User: How can a small protein grip a site that combines a strand edge needing hydrogen bonds, greasy side chains needing cover, and scattered charges? The target is a META domain-containing protein from Roseobacteraceae, and the design is an 84-residue minibinder.

Target: MTQTLIAAALSAFASLSATLSGAQDTETHWKLQSIDGQVFEARATLTFPTPAQIAGSTPCNRFFGVQTEPLPGFGAARMGVTQRMCPQFREEAAFLAALREMTISEFDGNRLVLRNEDGREMVFVAVN

Starting binder: SDEDNEVVFVPIDDDGDAEGLTHNSTIRDVIEAIARRFRKQGVKDEEEVREVAEFRARFVLGALGIPIEDEEEFKRLVREILAQ

Backbone model:
Amino acid sequence: MTQTLIAAALSAFASLSATLSGAQDTETHWKLQSIDGQVFEARATLTFPTPAQIAGSTPCNRFFGVQTEPLPGFGAARMGVTQRMCPQFREEAAFLAALREMTISEFDGNRLVLRNEDGREMVFVAVN
Amino acid sequence: SDEDNEVVFVPIDDDGDAEGLTHNSTIRDVIEAIARRFRKQGVKDEEEVREVAEFRARFVLGALGIPIEDEEEFKRLVREILAQ
């Protein structure tokens, strides 16, 4: 019975399609690496839950806000931030302040760069 | 319903209670909201709390578009409100 062997071969082909990236863009966590070329010595993350929203974490707190400019623009406004006491408050403040100043976004594979017209930049990498 | 679509910053405590700050908020309103959250947490190191409160107030005021025109007066106000 030669026709029963054909049905078994199709199942292996479906698993290959599940490895393609692209589904991660809405769930990608962007980890901050540097601000203005200086290594960021704490943990901070950024996400884009929807085209009009940002969210993420500072070293000690979580934040959310409105993305005011369509990509490849950037604009962070209307931010809500939890208020836990934070030993790394200088890094937290530096991250949030820099984020609010950014006006341009550039996505390049697993790398996100935010920039502004004054030459400031923030470099993020995708984390799994 | 009267939702403030001009809400610029929302301090949130561990209980999820939130307080909206707007461009109509004053510098004192911002500092008091931050100080209230720290008192609720029971933080005891007043110098560390002062530094954190200053940094957070600067971020919030910047987000609200409210300039700090007198740095010495701003720092004095932070200490005054935290001492209450």
């Amino acid at each position: 019975m030669t026709q029963t062997l054909i049905a078994a071969a199709l199942s292996a082909f479906a698993s290959l399609s599940a490895t393609l990236s692209g589904a991660q863009d809405t769930e990608t966590h962007w980890k901050l690496q540097s601000i203005d070329g200086q290594v960021f010595e704490a943990r901070a993350t950024l996400t884009f839950p929807t085209p009009a929203q940002i969210a993420g974490s500072t070293p000690c707190n979580r934040f959310f806000g409105v993305q005011t400019e369509p990509l490849p623009g950037f604009g962070a406004a209307r931010m809500g931030v939890t208020q836990r006491m934070c030993p790394q408050f200088r890094e937290e403040a530096a991250f949030l302040a820099a984020l609010r100043e950014m006006t341009i976004s550039e996505f390049d594979g697993n790398r996100l760069v935010l920039r502004n017209e004054d030459g400031r930049e923030m470099v993020f990498v995708a984390v799994n | 319903s009267d939702e403030d679509n001009e809400v610029v910053f929302v301090p949130i405590d561990d209980d999820g209670d939130a307080e909206g700050l707007t461009h109509n908020s004053t510098i004192r309103d911002v500092i008091e909201a931050i100080a209230r959250r720290f008192r609720k947490q029971g933080v005891k190191d007043e110098e560390e709390v002062r530094e954190v409160a200053e940094f957070r107030a600067r971020f919030v005021l910047g987000a609200l578009g409210i300039p700090i025109e007198d740095e010495e007066e701003f720092k004095r106000l932070v200490r005054e409100i935290l001492a209450q």

Expert: It has to match backbone geometry, shape and charge at once. All structures and effects on binding discussed here are computed by a model, not measured.

User: The first step changes the binder's isoleucine 12 to valine and arginine 56 to methionine. What happens?

Expert: The variant ranks far worse, with no reliable bound arrangement. In the starting binder, Ile12 on the strand touches target Phe64 and Thr82, while Arg56 in the second helix hydrogen-bonds to target Gln83 and Arg84 and pairs with Glu92. Valine is shorter and methionine uncharged, so either could be responsible.

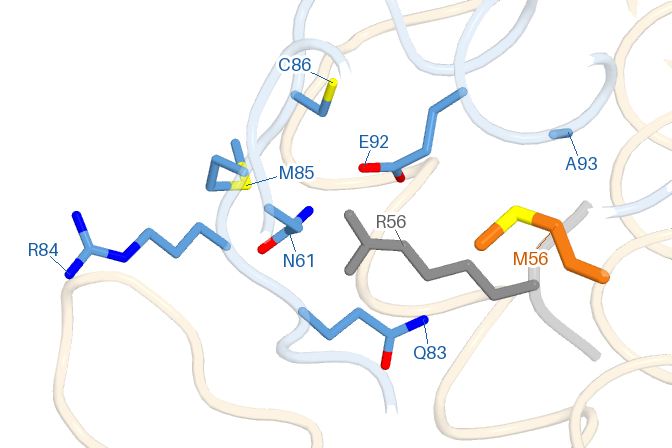
Arginine 56 to methionine is shown with the old side chain gray, the new one orange, and target residues, including Gln83, Arg84 and Glu92, blue. The close-ups each come from a single predicted structure, whose polar contacts are dashed; a bond that most other predictions lack is treated as absent in the text.

User: What about asparagine 5 to glutamate with phenylalanine 55 to lysine?

Expert: This is expected to hurt greatly, and the binder's placement becomes uncertain. Its loop residue Asn5 originally makes a backbone hydrogen bond with target Arg78, and Phe55 lies against target Phe89, Arg90 and Ala93. Lysine plausibly suits that patch poorly, replacing a flat ring with positive charge beside an arginine.

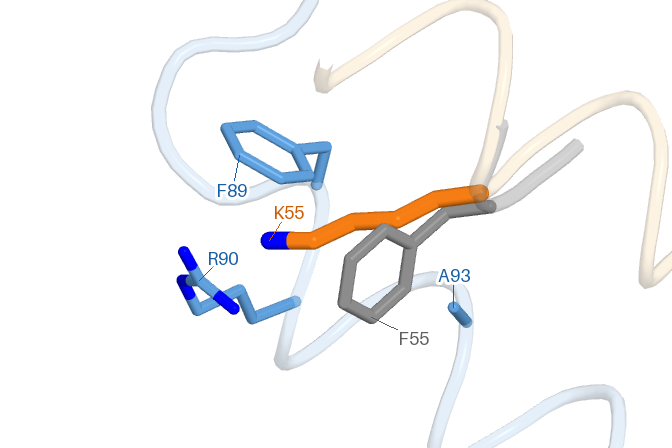
Phenylalanine 55 to lysine is overlaid on the earlier pose, near target Phe89, Arg90 and Ala93.

User: And valine 43 to glycine with glutamate 48 to leucine?

Expert: That gives a much poorer predicted binder, without a convincing complex. The binder's Val43, in a loop, and Glu48, in the second helix, both rest against target Met85. Glycine may uncover the methionine and loosen the loop, though leucine's part cannot be separated.

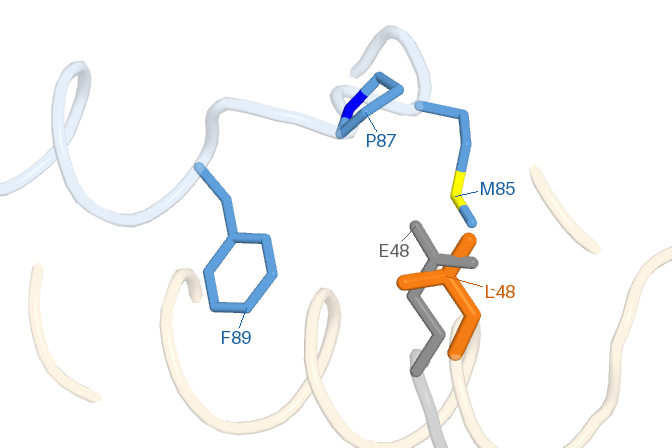
Glutamate 48 to leucine appears beside target Met85, Pro87 and Phe89.

User: How does phenylalanine 9 to tyrosine fare with glutamate 48 to phenylalanine?

Expert: It ranks far better and becomes the current lead. Where binder Glu48 touches only target Met85, Phe48 also reaches Cys86, Pro87 and Phe89, a nonpolar surface that probably prefers a ring to a carboxylate. On the binder's strand, Tyr9 keeps contact with target Val81 and adds a hydrogen bond to Gln83. Either change could supply the gain.

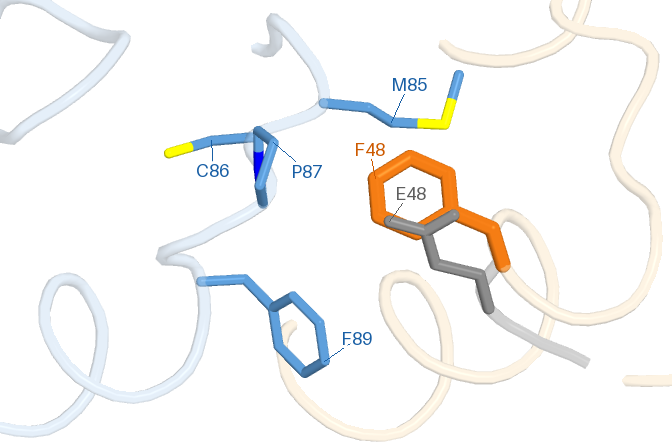
Glutamate 48 to phenylalanine appears with target Met85, Cys86, Pro87 and Phe89.

User: On that design, what do valine 10 to threonine and phenylalanine 59 to valine do?

Expert: They are expected to help, and both join the current lead. Binder Thr10 preserves the backbone bonds to target Met79 and Val81, as befits another strand-friendly, branched residue. In the second helix, Val59 touches target Ala93 and Leu96, whereas phenylalanine touches Leu96, Ala97 and Arg100. Binder Tyr9 also loses its new hydrogen bond, so the contacts don't clearly explain the gain.

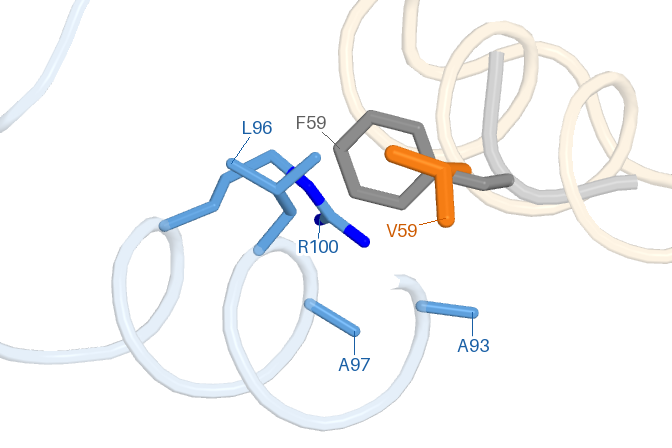
Phenylalanine 59 to valine is shown with target Ala93, Leu96, Ala97 and Arg100.

User: Suppose the step is glutamine 41 to methionine and alanine 63 to valine?

Expert: The pair ranks far worse, leaving no dependable binding position. Gln41, in the binder's first helix, hydrogen-bonds to the target backbone at Gln83 and Met85, which methionine's side chain cannot reproduce. Binder Ala63 only grazes target Arg100, but valine could strain its helix.

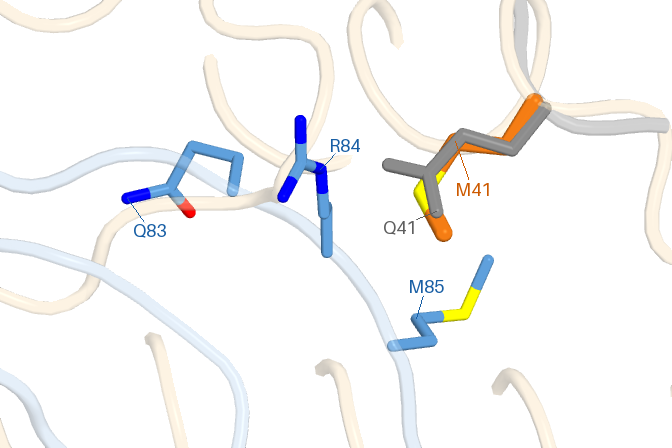
Glutamine 41 to methionine is superimposed on the earlier pose beside target Gln83, Arg84 and Met85.

User: What of valine 52 to phenylalanine plus phenylalanine 55 to aspartate?

Expert: Predicted binding is much poorer, and the complex is unresolved. In the current lead, Val52 fits against target Met85 and Phe89, and Phe55 also covers that phenylalanine. A ring may crowd the first spot, while aspartate strips nonpolar cover from the second.

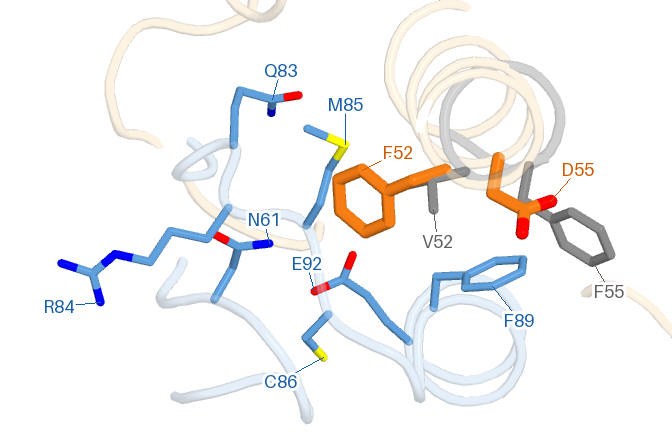
Valine 52 to phenylalanine and phenylalanine 55 to aspartate are overlaid on the earlier pose near target Met85, Phe89 and Glu92.

User: And valine 8 to tryptophan with valine 49 to tryptophan?

Expert: These are expected to hurt badly, with no trustworthy placement emerging. Binder Val8 pairs through its backbone with target Met79, and Val49, in the second helix, touches target Met85. Tryptophan may be too bulky at either position.

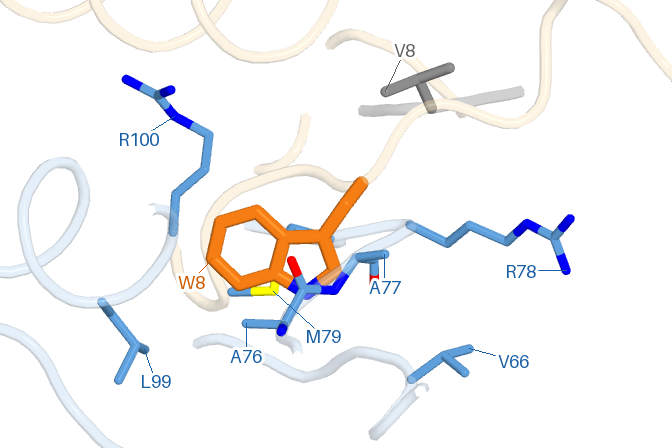
Valine 8 to tryptophan is laid over the earlier pose near target Arg78, Met79 and Leu99.

User: How about isoleucine 12 to tyrosine and phenylalanine 38 to methionine?

Expert: The design ranks far worse, and how it would sit is unclear. In the current lead, Ile12 meets target Phe64 and Gly80 while its backbone bonds to Val81 and Gln83, and a large tyrosine could disturb that pairing. Binder Phe38, in the first helix, gives target Met85 a rigid surface that flexible methionine may not match.

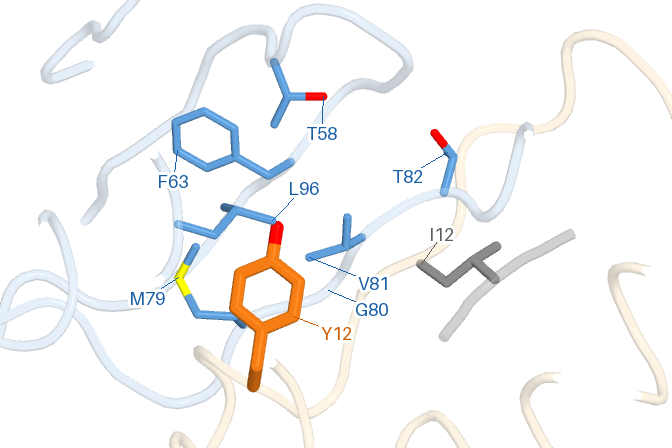
Isoleucine 12 to tyrosine is placed on the earlier pose beside target Gly80, Val81 and Thr82.

User: What follows from glutamate 6 to serine and arginine 56 to leucine?

Expert: A much poorer predicted binder results, lacking a credible bound structure. The binder's loop residue Glu6 forms a salt bridge with target Arg78, as Arg56 does with target Glu92. Both charges disappear, along with the arginine's capacity for hydrogen bonds, a likely reason for the decline.

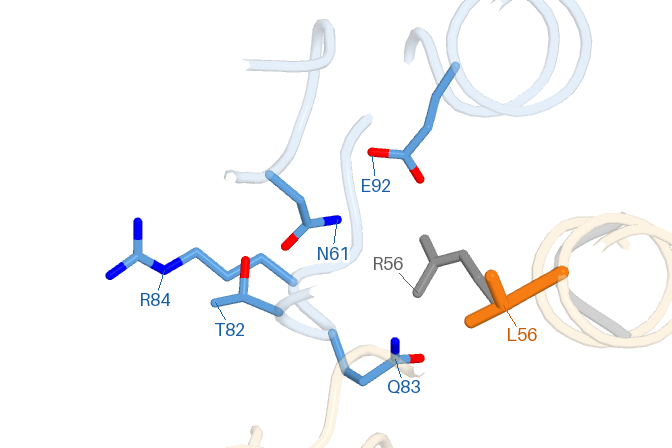
Arginine 56 to leucine is overlaid on the earlier pose with target Gln83, Arg84 and Glu92.

User: And glutamate 51 to proline with valine 59 to alanine?

Expert: This step ranks far worse, and the model cannot place the binder reliably. Binder Glu51 leans on target Phe89 and pairs with Arg90. Proline removes that charge and may kink the second helix, while alanine has less reach toward target Ala93 and Leu96.

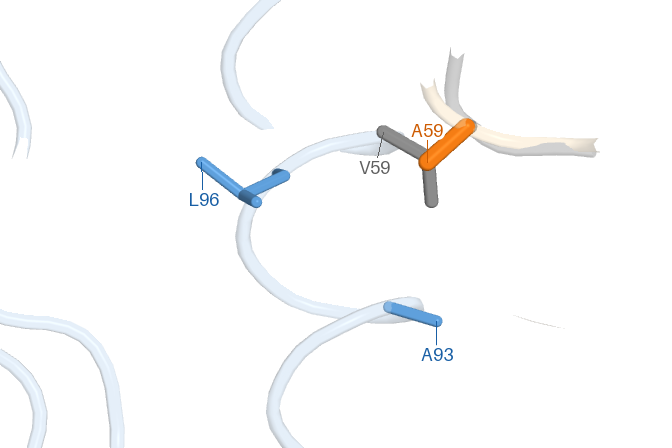
Valine 59 to alanine is set on the earlier pose opposite target Ala93 and Leu96.

User: What about isoleucine 12 to asparagine and aspartate 14 to glutamate?

Expert: Together they are expected to hurt severely, leaving the bound arrangement in doubt. Asparagine puts a polar amide where isoleucine meets target Phe64. In the binder's adjoining loop, glutamate keeps the charge that Asp14 offers target Arg84, but its extra length could misalign that salt bridge.

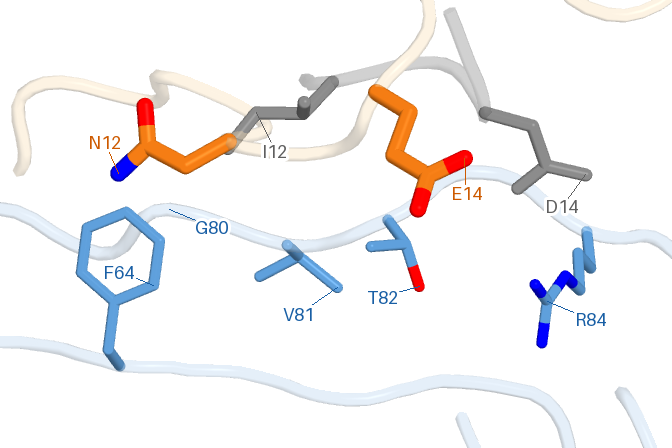
Isoleucine 12 to asparagine and aspartate 14 to glutamate are overlaid on the earlier pose near target Phe64, Val81 and Arg84.

User: How do valine 7 to proline and phenylalanine 38 to histidine compare?

Expert: They rank far worse than the current lead. Binder His38 still touches target Met85, though with a more polar ring, and loop position 7 loses its faint contact with target Arg78. Elsewhere, binder Glu6 loses its salt bridge, Arg56 rearranges its bonding, and Val59 leaves target Ala93, suggesting a wider disturbance.

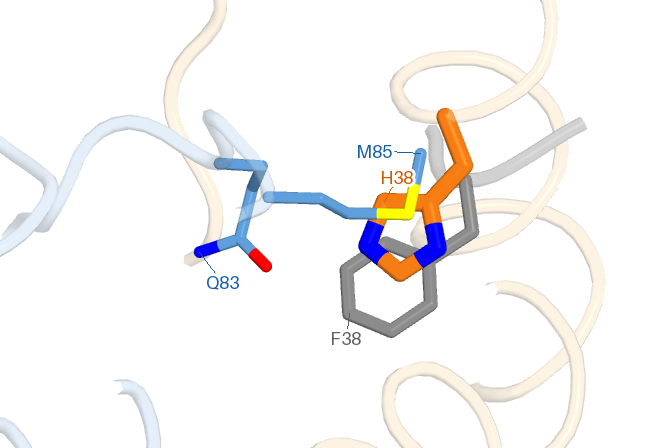
Phenylalanine 38 to histidine appears beside target Gln83 and Met85.

User: And arginine 56 to phenylalanine with valine 59 to aspartate?

Expert: This is a far poorer predicted binder, with no well-defined complex. Phenylalanine cannot replace arginine's polar links to target Gln83, Arg84 and Glu92. Aspartate brings charge to where valine meets the target's nonpolar Ala93 and Leu96, so both changes look mismatched.

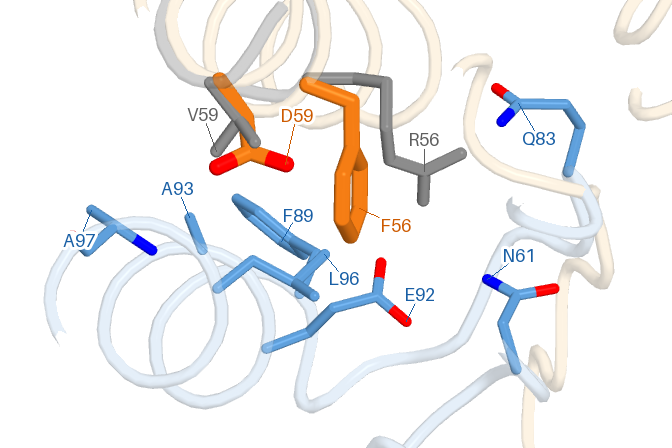
Arginine 56 to phenylalanine and valine 59 to aspartate are superimposed on the earlier pose near target Gln83, Glu92, Ala93 and Leu96.

User: What happens with tyrosine 9 to alanine and valine 43 to alanine?

Expert: The variant ranks far worse, and its docking is uncertain. In the current lead, Tyr9 covers target Met79 and Val81, and Val43 flanks target Met85. Trimming both to methyl groups probably sacrifices nonpolar contact.

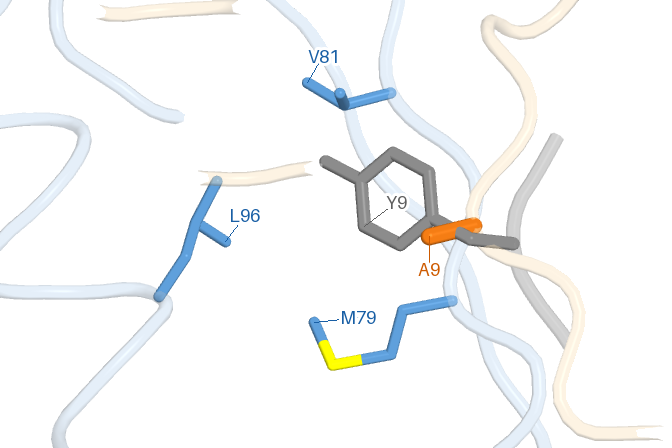
Tyrosine 9 to alanine is shown with target Met79, Val81 and Leu96.

User: What about proline 11 to valine and histidine 23 to arginine?

Expert: This gives a better predicted binder, and both changes enter the current lead. Binder Val11 touches target Gln83 as proline does, while neighbouring Ile12 gains packing against target Val81 and Thr82, and binder Arg56 against Gln83. Valine may allow a more regular strand. Loop position 23 has no consistent target contact before or after, but an indirect contribution remains possible.

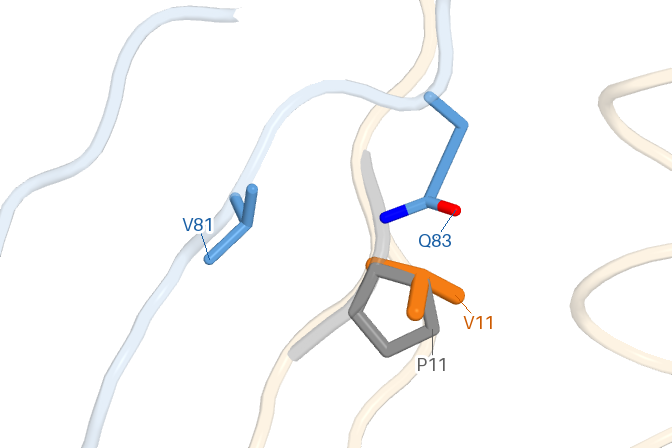
Proline 11 to valine appears alongside target Val81 and Gln83.

User: And valine 11 to asparagine with phenylalanine 38 to arginine?

Expert: That is expected to hurt greatly, so neither is kept. Binder Asn11 still touches target Gln83, and Arg38 retains contact with target Gln83 and Met85 while adding a bond to the Gln83 backbone. However, binder Gln41 loses its hydrogen bond to target Met85, and Arg56 trades its bonds to target Gln83 and Arg84 for one to Thr82. The new polar groups may upset the existing network.

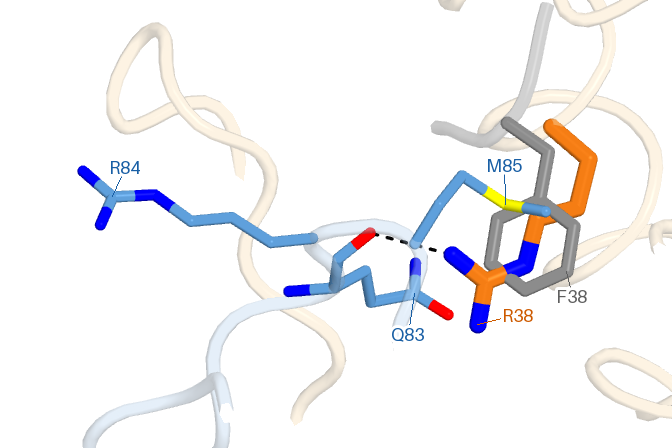
Phenylalanine 38 to arginine is shown near target Gln83, Arg84 and Met85.

User: Which design ranks best overall?

Expert: The one carrying Tyr9, Thr10, Val11, Arg23, Phe48 and Val59. It ranks far better than the start, and its interface is confidently predicted.

Its sequence: SDEDNEVVYTVIDDDGDAEGLTRNSTIRDVIEAIARRFRKQGVKDEEFVREVAEFRARVVLGALGIPIEDEEEFKRLVREILAQ

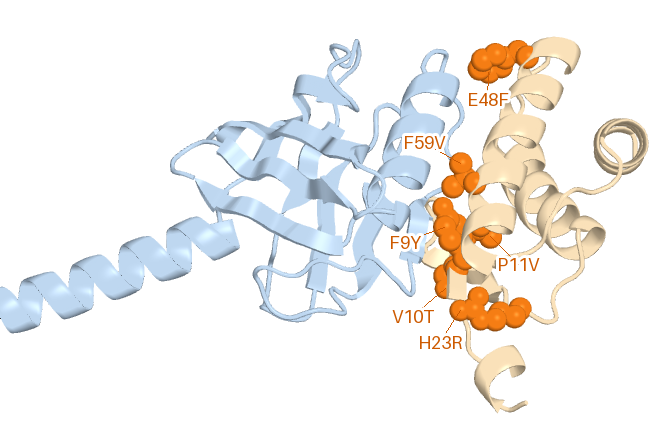
The whole final complex shows the target in pale blue and the binder in pale orange, with side chains that differ from the start as orange spheres.

User: What does this target want from a binder?

Expert: The predictions favor a strand whose backbone, at binder positions 8, 10 and 12, pairs with target Met79, Val81 and Gln83. Branched side chains suit it, with an aromatic ring at 9 and isoleucine at 12.

They also favor nonpolar cover for target Met85 and Phe89, from rings at binder positions 38, 48 and 55 and compact valines at 43, 49 and 52. Binder Val59 extends that cover to target Ala93 and Leu96.

Among polar contacts, binder Gln41 bonds to the target backbone, and Arg56 links target Gln83, Arg84 and Glu92. The binder's acidic Glu6, Asp14 and Glu51 meet target Arg78, Arg84 and Arg90, respectively.

Because the changes come in pairs, each individual preference is an inference. With that caution, the predictions argue against replacing binder Arg56, putting polar groups on the nonpolar patches, greatly enlarging or trimming the packed valines, and introducing proline within the second helix or beside the strand.